# Fitting an antibody to an HMA domain

How does an antibody grip a surface rich in glycine, alanine and serine, with so little side chain to bury? This site on an HMA domain-containing protein poses that problem across its helices and neighbouring loops.

Target sequence: MAEQTRIIKIDGMTCGGCVASVHTATAGIDGLTTISIELADNQATVTFDDSLTSAEDIAAAIEDAGFDAIVVNS

Starting antibody Fv: VH: EVQLVESGPALVKPTQTLTLTCSFSGFSLSTDGVGISWIRQPPGKALEWLALIVDQKYEPYITYSSSLKTRLTISKDTSKSQVVLTMTNMDPVDTATYYCARTRLLPGLGGPYFDLWGRGTLVTVSS VL: QPVLTQPPSASGTPGQRVTISCSGSSSNIGSYGVSWYQQVPGTAPKLLIYGNSDRPSGVPDRFSGSKSATSASLAISGLQSEDEADYYCAADIEGSEDLLVFGGGTKLTVL

Predicted starting complex, target first:
Amino acid sequence: MAEQTRIIKIDGMTCGGCVASVHTATAGIDGLTTISIELADNQATVTFDDSLTSAEDIAAAIEDAGFDAIVVNS
Amino acid sequence: EVQLVESGPALVKPTQTLTLTCSFSGFSLSTDGVGISWIRQPPGKALEWLALIVDQKYEPYITYSSSLKTRLTISKDTSKSQVVLTMTNMDPVDTATYYCARTRLLPGLGGPYFDLWGRGTLVTVSS
Amino acid sequence: QPVLTQPPSASGTPGQRVTISCSGSSSNIGSYGVSWYQQVPGTAPKLLIYGNSDRPSGVPDRFSGSKSATSASLAISGLQSEDEADYYCAADIEGSEDLLVFGGGTKLTVL
Repeated sequence: MAEQTRIIKIDGMTCGGCVASVHTATAGIDGLTTISIELADNQATVTFDDSLTSAEDIAAAIEDAGFDAIVVNS
Repeated sequence: EVQLVESGPALVKPTQTLTLTCSFSGFSLSTDGVGISWIRQPPGKALEWLALIVDQKYEPYITYSSSLKTRLTISKDTSKSQVVLTMTNMDPVDTATYYCARTRLLPGLGGPYFDLWGRGTLVTVSS
Repeated sequence: QPVLTQPPSASGTPGQRVTISCSGSSSNIGSYGVSWYQQVPGTAPKLLIYGNSDRPSGVPDRFSGSKSATSASLAISGLQSEDEADYYCAADIEGSEDLLVFGGGTKLTVL
């Protein structure tokens, strides 16, 4: 029920196609409201409903797309 | 039958805004790893990618050619199975055949490709 | 600004093998995939190769693709008269924000 915003560090994103791939990999996640990717910072900012998903589930989907993903504690 | 069809004006005057519609059938934008791109080709010249839209659960993912992004807007109307491209401030150098294409992203690799193309629509920009 | 360079033309006789190169100017070609398109004059492009070397259903196995860090290659073996067309590579390029960049195209003539 609570919306959370978290940062996920993503290694291996070097191009615009990589950003598109991360968006595609996360597109079907229930509860993921927004994902904003900064290629220059190698990170995604995700907003999600924590009753439906988690930052760790989102990071796992990014890893399935072929990137290293680490949820940032903050 | 899986297909895409471009529609829009054949002639635009300089400074006008171009609006093109891509009507697609036989597939859904909600399919994983599917998007629509616009690509253009000036007569006798190379292909140039313009824009991508990928449907997502809450808001679509949209990206534009970095050289043209201030002039481009892409949107979807899923109830009509259509994607619309708007390009502002048209100039004679923008004369080209405009294609829409189904964009596929490789699972786990992220490399995009265009597996289905419309026939294209020629847009001439002339006074 | 990243570009993909292809030879402007190539030629061969029926039955021969031809290759068409695609190279980045000052950057590695991107990590994730080169695709190749055939365009018969007056028609829309058609996908031949994706993911560097994969063929979609319906593309003959005489078309093959490969990639190194800075270049990619399309090979056409057993050349046939219907292979006369323009050929384009497309790839993501390191440092570019664009989804992908197309090469300048190669006109293949079958003699």

All structures and binding outcomes here are computed predictions rather than measurements. Numbering runs sequentially along each chain, and VH and VL mark the antibody's heavy and light variable domains. Each candidate is made from the parent, the best design so far.

## VH p.Tyr61Val/p.Pro112Ile

Problem: The parent has no reliable pose, so its contacts are unknown. Do these CDR-H2 and CDR-H3 substitutions make it stick better?

Solution: No, predicted binding worsens, and the parent stays. Two rings give way to branched side chains, but the pose remains too uncertain to explain the loss.

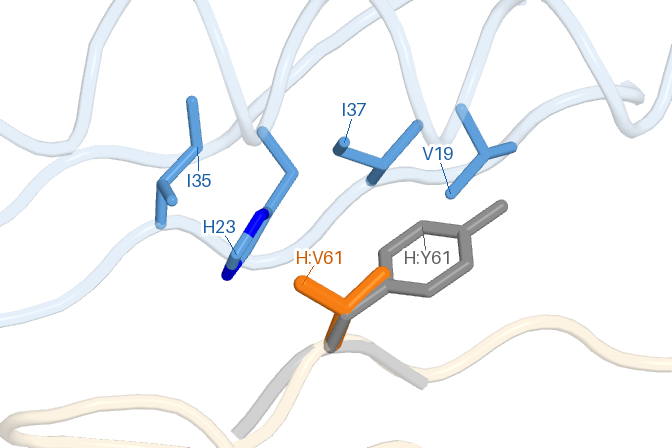
VH p.Tyr61Val near target Val19 and His23, with the parent overlaid on the new pose (old side chain gray, new orange, target blue). These views use one predicted model apiece and draw its polar contacts as dashes; the text goes by what most predictions agree on, which may be fewer bonds.

## VH p.Tyr58Arg/p.Tyr61Ile

Problem: What is the expected outcome of replacing these CDR-H2 tyrosines, whose partners are unknown?

Solution: Probably diminished binding. Losing aromatic surface may matter, though no dependable pose supports that inference.

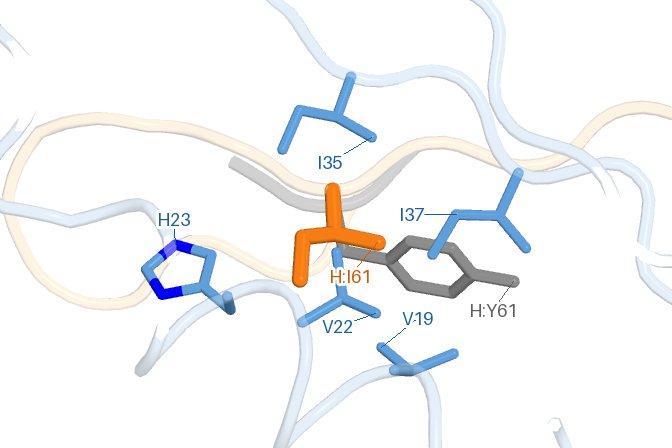
VH p.Tyr61Ile near target Val19, Val22 and His23, with the parent overlaid.

## VH p.Leu109Pro

Problem: This CDR-H3 leucine has no established contacts. Does proline represent an improvement?

Solution: No, predicted binding is about the same, so the parent stays. Proline restricts the backbone but finds no lasting target contact.

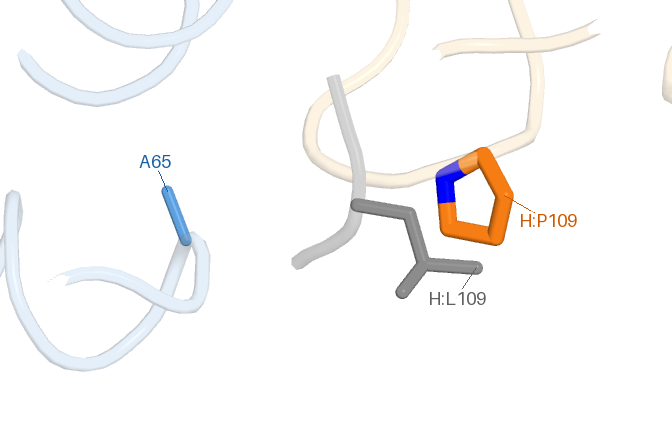
VH p.Leu109Pro with target Ala65.

## VH p.Lys57Trp/p.Tyr58Trp

Problem: Are tryptophans at these CDR-H2 positions, whose contacts are unresolved, expected to increase affinity?

Solution: No, a decrease is expected. Added bulk or lost charge could be responsible, but the pose remains unsettled.

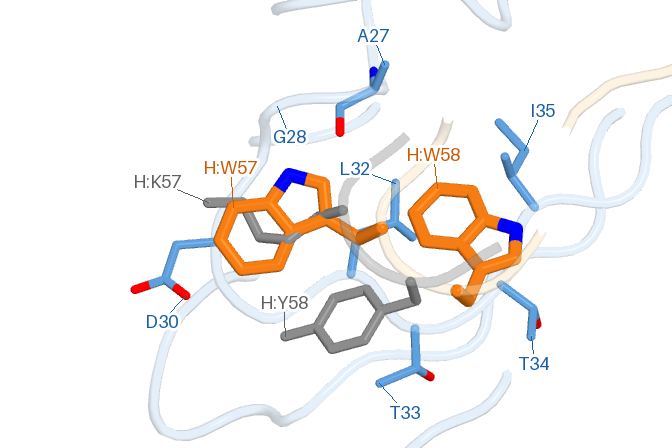
VH p.Lys57Trp/p.Tyr58Trp near target Ala27, Asp30 and Leu32.

## VL p.Gly95Ser/p.Asp98Met

Problem: What does replacing these CDR-L3 residues, neither with a known partner, do to affinity?

Solution: It reduces predicted affinity. The loop gives up a flexible glycine and a negative charge, with no trustworthy contacts to show which matters.

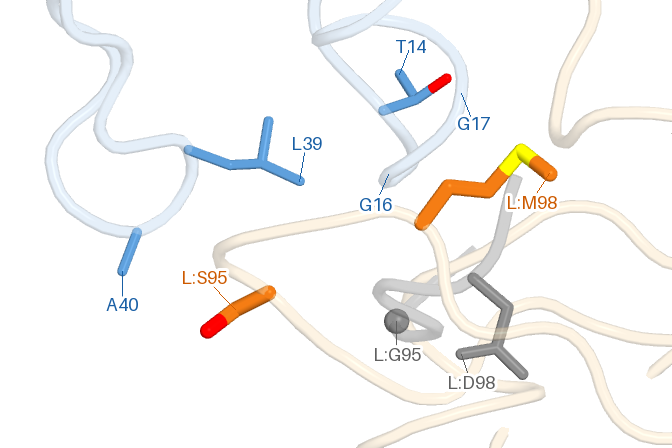
VL p.Gly95Ser/p.Asp98Met near target Thr14, Gly16 and Leu39.

## VH p.Tyr61Val/VL p.Leu99Gln

Problem: This candidate changes CDR-H2 and CDR-L3 residues whose contacts are undetermined. How does it stack up against the parent?

Solution: Behind it in predicted binding. Both substitutions trim nonpolar surface, but the uncertain pose leaves the cause open.

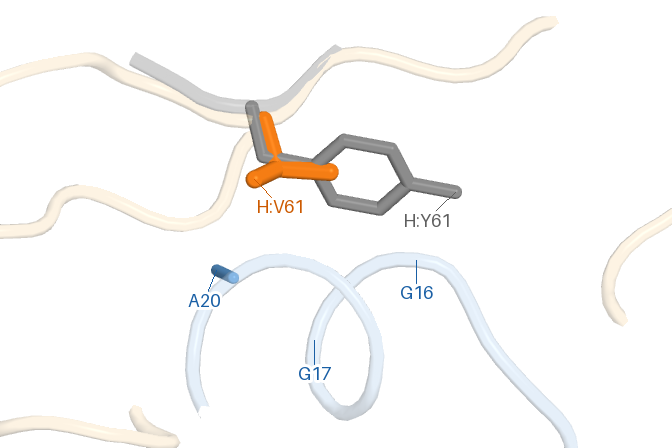
VH p.Tyr61Val near target Gly16, Gly17 and Ala20, with the parent overlaid.

## VH p.Gly33Thr/p.Tyr61Thr/p.Gly110Asn/VL p.Ser96Ile

Problem: These positions span all three VH CDRs and CDR-L3, again without known partners. Does the candidate stick better?

Solution: No, modelled binding worsens, and no clear pose emerges. Every replacement of VH Tyr61 so far accompanies a loss, suggesting its ring is useful, though none tests it alone.

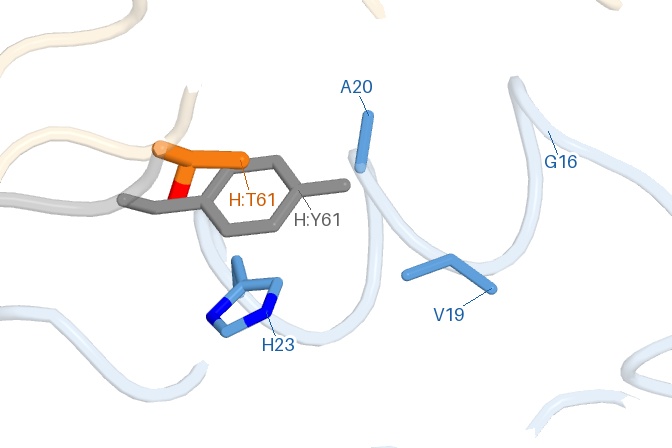
VH p.Tyr61Thr near target Val19, Ala20 and His23.

## VH p.Pro112Ser

Problem: What is the expected outcome of exchanging this CDR-H3 proline, whose contacts are unknown, for serine?

Solution: Probably much improved binding, and this candidate becomes the parent. A defined pose appears, although VH Ser112 only grazes target Gly17. Serine frees the backbone and adds a small polar group, which may let the loop settle. The earlier isoleucine also removes proline, but is bulkier and comes with a second substitution.

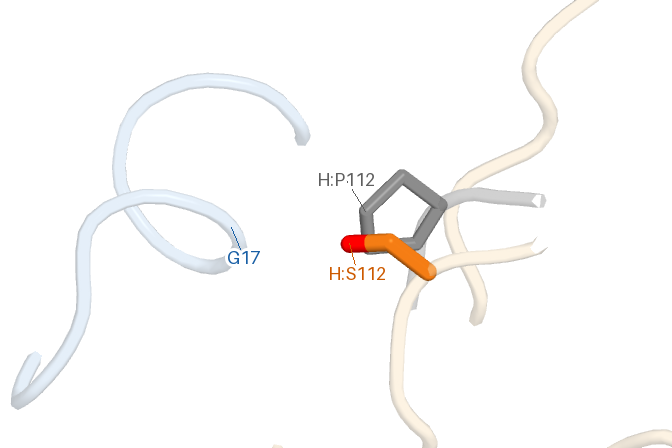
VH p.Pro112Ser with target Gly17.

## VH p.Leu105Ile/p.Pro107Ala

Problem: In CDR-H3, VH Leu105 rests against target Gly17, Ala20 and Ser21, while VH Pro107 brushes target Ala65. Is this candidate an improvement?

Solution: No, a large regression is predicted. The pose shifts: VH Ile105 meets target Ala20 and makes a backbone hydrogen bond to Thr24, while VH Ala107 meets target Ala25. Despite gains elsewhere, the backbone bonds from VH Lys57 to target Ala27 and VH Gly108 to target Ala65 disappear, plausibly unseating both loops.

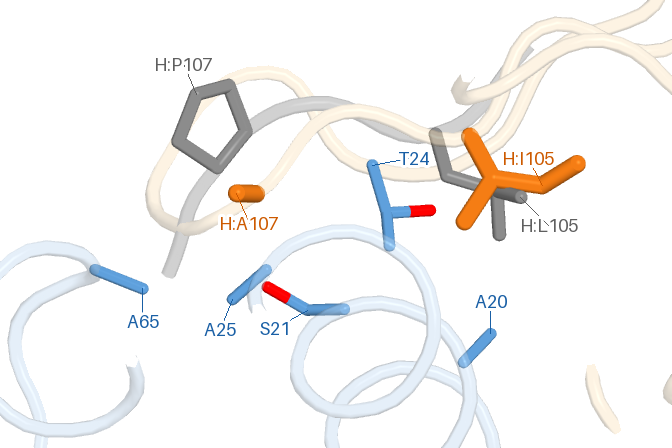
VH p.Leu105Ile/p.Pro107Ala near target Ala20, Thr24 and Ala25, with the parent overlaid.

## VH p.Tyr58Leu/p.Gly108His/p.Leu109Asn/VL p.Asp92Gly

Problem: VH Tyr58 lies against target Leu32 and Thr33, and VH Gly108 bonds to target Ala65. VH Leu109 skims target Gly12, Thr14, Cys18 and Phe67, while VL Asp92 in CDR-L3 contacts target Cys15. Is replacing them expected to increase affinity?

Solution: No, a large decrease is expected. VH His108 keeps the backbone bond and adds target Gly66, and VH Asn109 touches only lightly. However, VH Leu58 loses target Leu32, VL Gly92 loses target Cys15, and VH Lys57 loses its backbone bond. Thinner contact at both ends of the site may explain the drop.

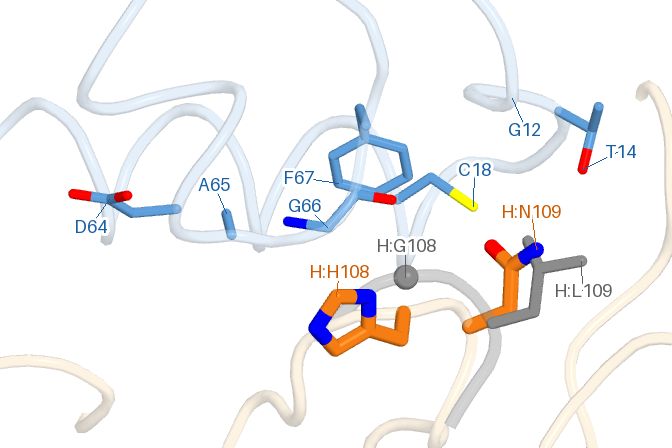
VH p.Gly108His/p.Leu109Asn near target Ala65, Gly66 and Phe67.

## VH p.Gly33His/p.Gln56Thr

Problem: VH Gly33 in CDR-H1 grazes target Thr24. VH Gln56 in CDR-H2 contacts target His23 and Ala27, hydrogen-bonding to the histidine. What do these substitutions do to affinity?

Solution: They raise predicted affinity, and both carry forward. VH His33 lightly touches target Thr24, Ala27 and Gly28. VH Thr56 keeps target Ala27 but releases His23, and VH Tyr58 now hydrogen-bonds to target His23 and Thr26. The shorter threonine may make room for that tyrosine, although neither substitution is tested alone.

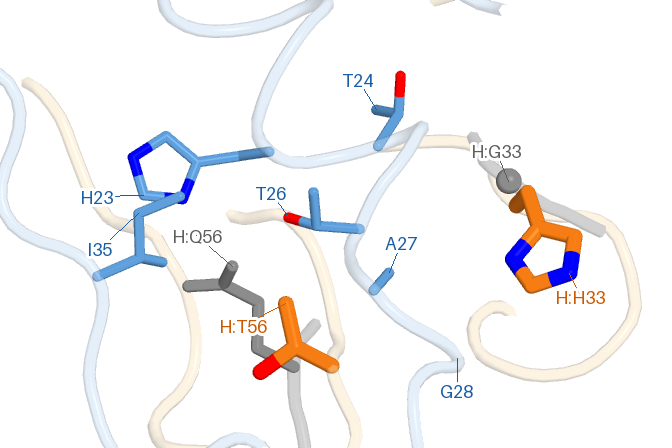
VH p.Gly33His/p.Gln56Thr near target His23, Thr24 and Ala27.

## VL p.Tyr32Lys/p.Ser96Asp

Problem: VL Tyr32 in CDR-L1 hydrogen-bonds to the side chain and backbone of target Thr14 and leans on Cys15. VL Ser96 shares a backbone bond with target Gly16. How does this candidate compare with the parent?

Solution: It falls behind in predicted binding. VL Asp96 keeps its bond, and VL Lys32 retains target Cys15 and the Thr14 side chain but misses the Thr14 backbone. VH Leu105 also loses target Gly17. A flexible lysine may fit this loop less well than tyrosine, though the added aspartate could contribute.

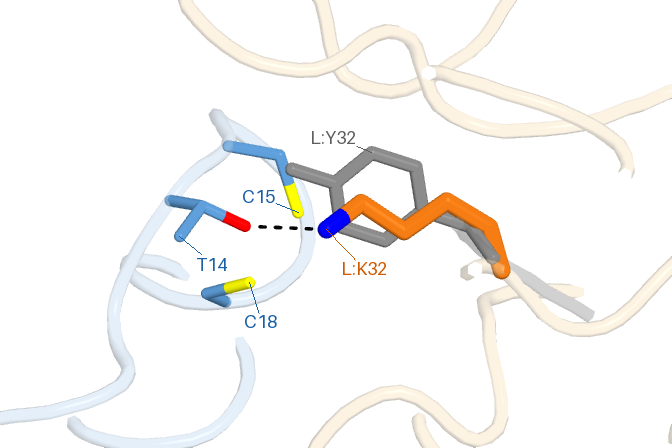
VL p.Tyr32Lys near target Thr14, Cys15 and Cys18.

## VH p.Leu105Tyr/p.Pro107Asn/p.Ser112Gly/VL p.Tyr32Leu

Problem: VH Leu105 covers target Gly17, Ala20 and Ser21, VH Pro107 meets target Ala65, and VH Ser112 brushes target Gly17. VL Tyr32 holds target Thr14 and Cys15. Does replacing them make the antibody stick better?

Solution: No, predicted binding is far worse. VH Tyr105 lies on target Ala20 and Thr24, VH Asn107 grazes target Asp64, and VH Gly112 loses steady contact. VL Leu32 touches target Cys15, Gly17 and Cys18 but drops the Thr14 hydrogen bonds. VH Gly108 also loses its backbone bond, so the new contacts probably fail to repay the polar ones lost.

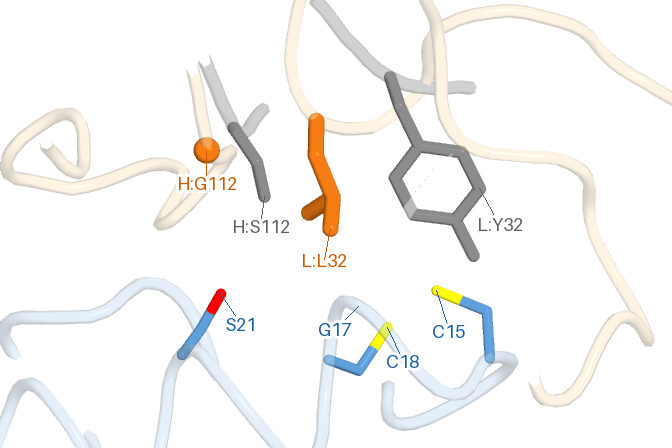
VH p.Ser112Gly/VL p.Tyr32Leu near target Cys15, Gly17 and Cys18, with the parent overlaid.

## VH p.Tyr61Phe/p.Leu105Ile/p.Ser112Arg/VL p.Leu99Val

Problem: VH Tyr61 covers target Val19, Ala20 and His23, and VH Leu105 covers target Gly17, Ala20 and Ser21. VH Ser112 and VL Leu99 skim target Gly17, the latter also Ala20. What outcome is expected from these substitutions?

Solution: Probably greatly diminished binding. VH Phe61 keeps its partners, VH Ile105 trades target Gly17 for Thr24, and VL Val99 remains peripheral. VH Arg112 hydrogen-bonds to target Gly17 and Ser21, while VL Tyr32 loses the target Thr14 backbone. Arginine may crowd the interface, but the contacts do not explain so large a loss.

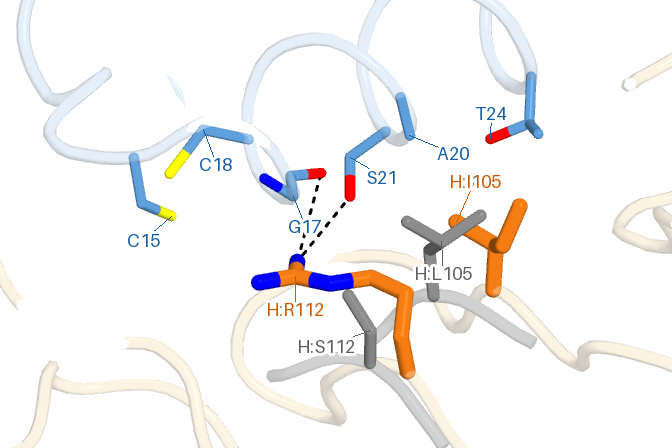
VH p.Leu105Ile/p.Ser112Arg near target Gly17, Ser21 and Thr24.

## VH p.Thr103Val/p.Leu105Pro/p.Leu109Pro/VL p.Gly95Tyr

Problem: In CDR-H3, VH Thr103 has no stable target partner, VH Leu105 covers target Gly17, Ala20 and Ser21, and VH Leu109 skims the patch around target Phe67. VL Gly95 shares a backbone bond with target Thr14. Is this candidate an improvement?

Solution: Yes, an improvement is predicted, and it becomes the parent. VH Val103 has no steady contact and VH Pro105 keeps only target Ser21, but VH Pro109 settles against target Gly12 and Phe67. VL Tyr95 retains its bond and adds packing against target Thr14. VH Ser112 and VL Asp92 gain hydrogen bonds to the target Gly17 backbone.

A stiffer CDR-H3 and the added ring may improve the fit, but no substitution earns individual credit. VH p.Leu109Pro alone makes little difference in the starting design.

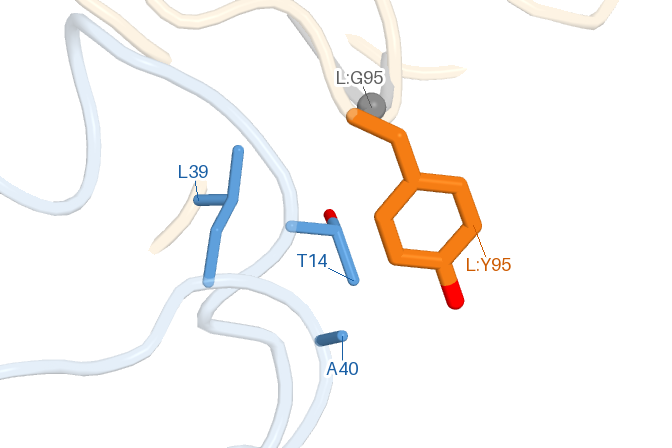
VL p.Gly95Tyr near target Thr14, Leu39 and Ala40.

## What this target wants

The best design combines VH p.Gly33His/p.Gln56Thr/p.Thr103Val/p.Leu105Pro/p.Leu109Pro/p.Pro112Ser with VL p.Gly95Tyr. Its interface is confidently modelled, and its predicted binding is far better than the starting design's.

Final sequence: VH: EVQLVESGPALVKPTQTLTLTCSFSGFSLSTDHVGISWIRQPPGKALEWLALIVDTKYEPYITYSSSLKTRLTISKDTSKSQVVLTMTNMDPVDTATYYCARVRPLPGPGGSYFDLWGRGTLVTVSS VL: QPVLTQPPSASGTPGQRVTISCSGSSSNIGSYGVSWYQQVPGTAPKLLIYGNSDRPSGVPDRFSGSKSATSASLAISGLQSEDEADYYCAADIEYSEDLLVFGGGTKLTVL

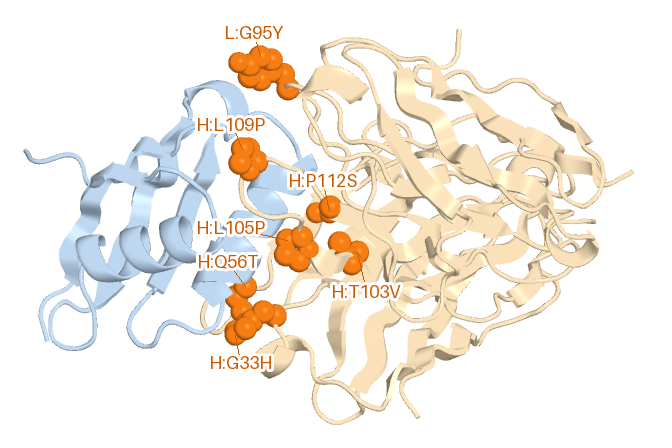
The final complex, with the target pale blue, the antibody pale orange and substituted side chains as orange spheres.

The predictions favor aromatic rings spread over the target's small residues, together with hydrogen bonds to its exposed backbone. In CDR-H2, VH Tyr61 covers target Val19, Ala20 and His23, while VH Tyr58, beside a short VH Thr56, bonds to target His23 and Thr26. VH Lys57 pairs with the backbone of target Ala27 and forms a salt bridge with Asp30. Across the site, VL Tyr32, Asp92, Tyr95 and Ser96 hold the target stretch from Thr14 to Cys18.

In CDR-H3, the predictions favor compact residues: VH Pro105 and Pro109 for packing, VH Gly108 for its backbone bond to target Ala65, and especially VH Ser112, the only substitution that helps in isolation.

They disfavor replacing VH Tyr58, VH Tyr61 or VL Tyr32, placing isoleucine or tyrosine at VH 105, and putting bulky side chains at VH 112. These cautions all rest on combined substitutions, so the blame at any one position remains uncertain.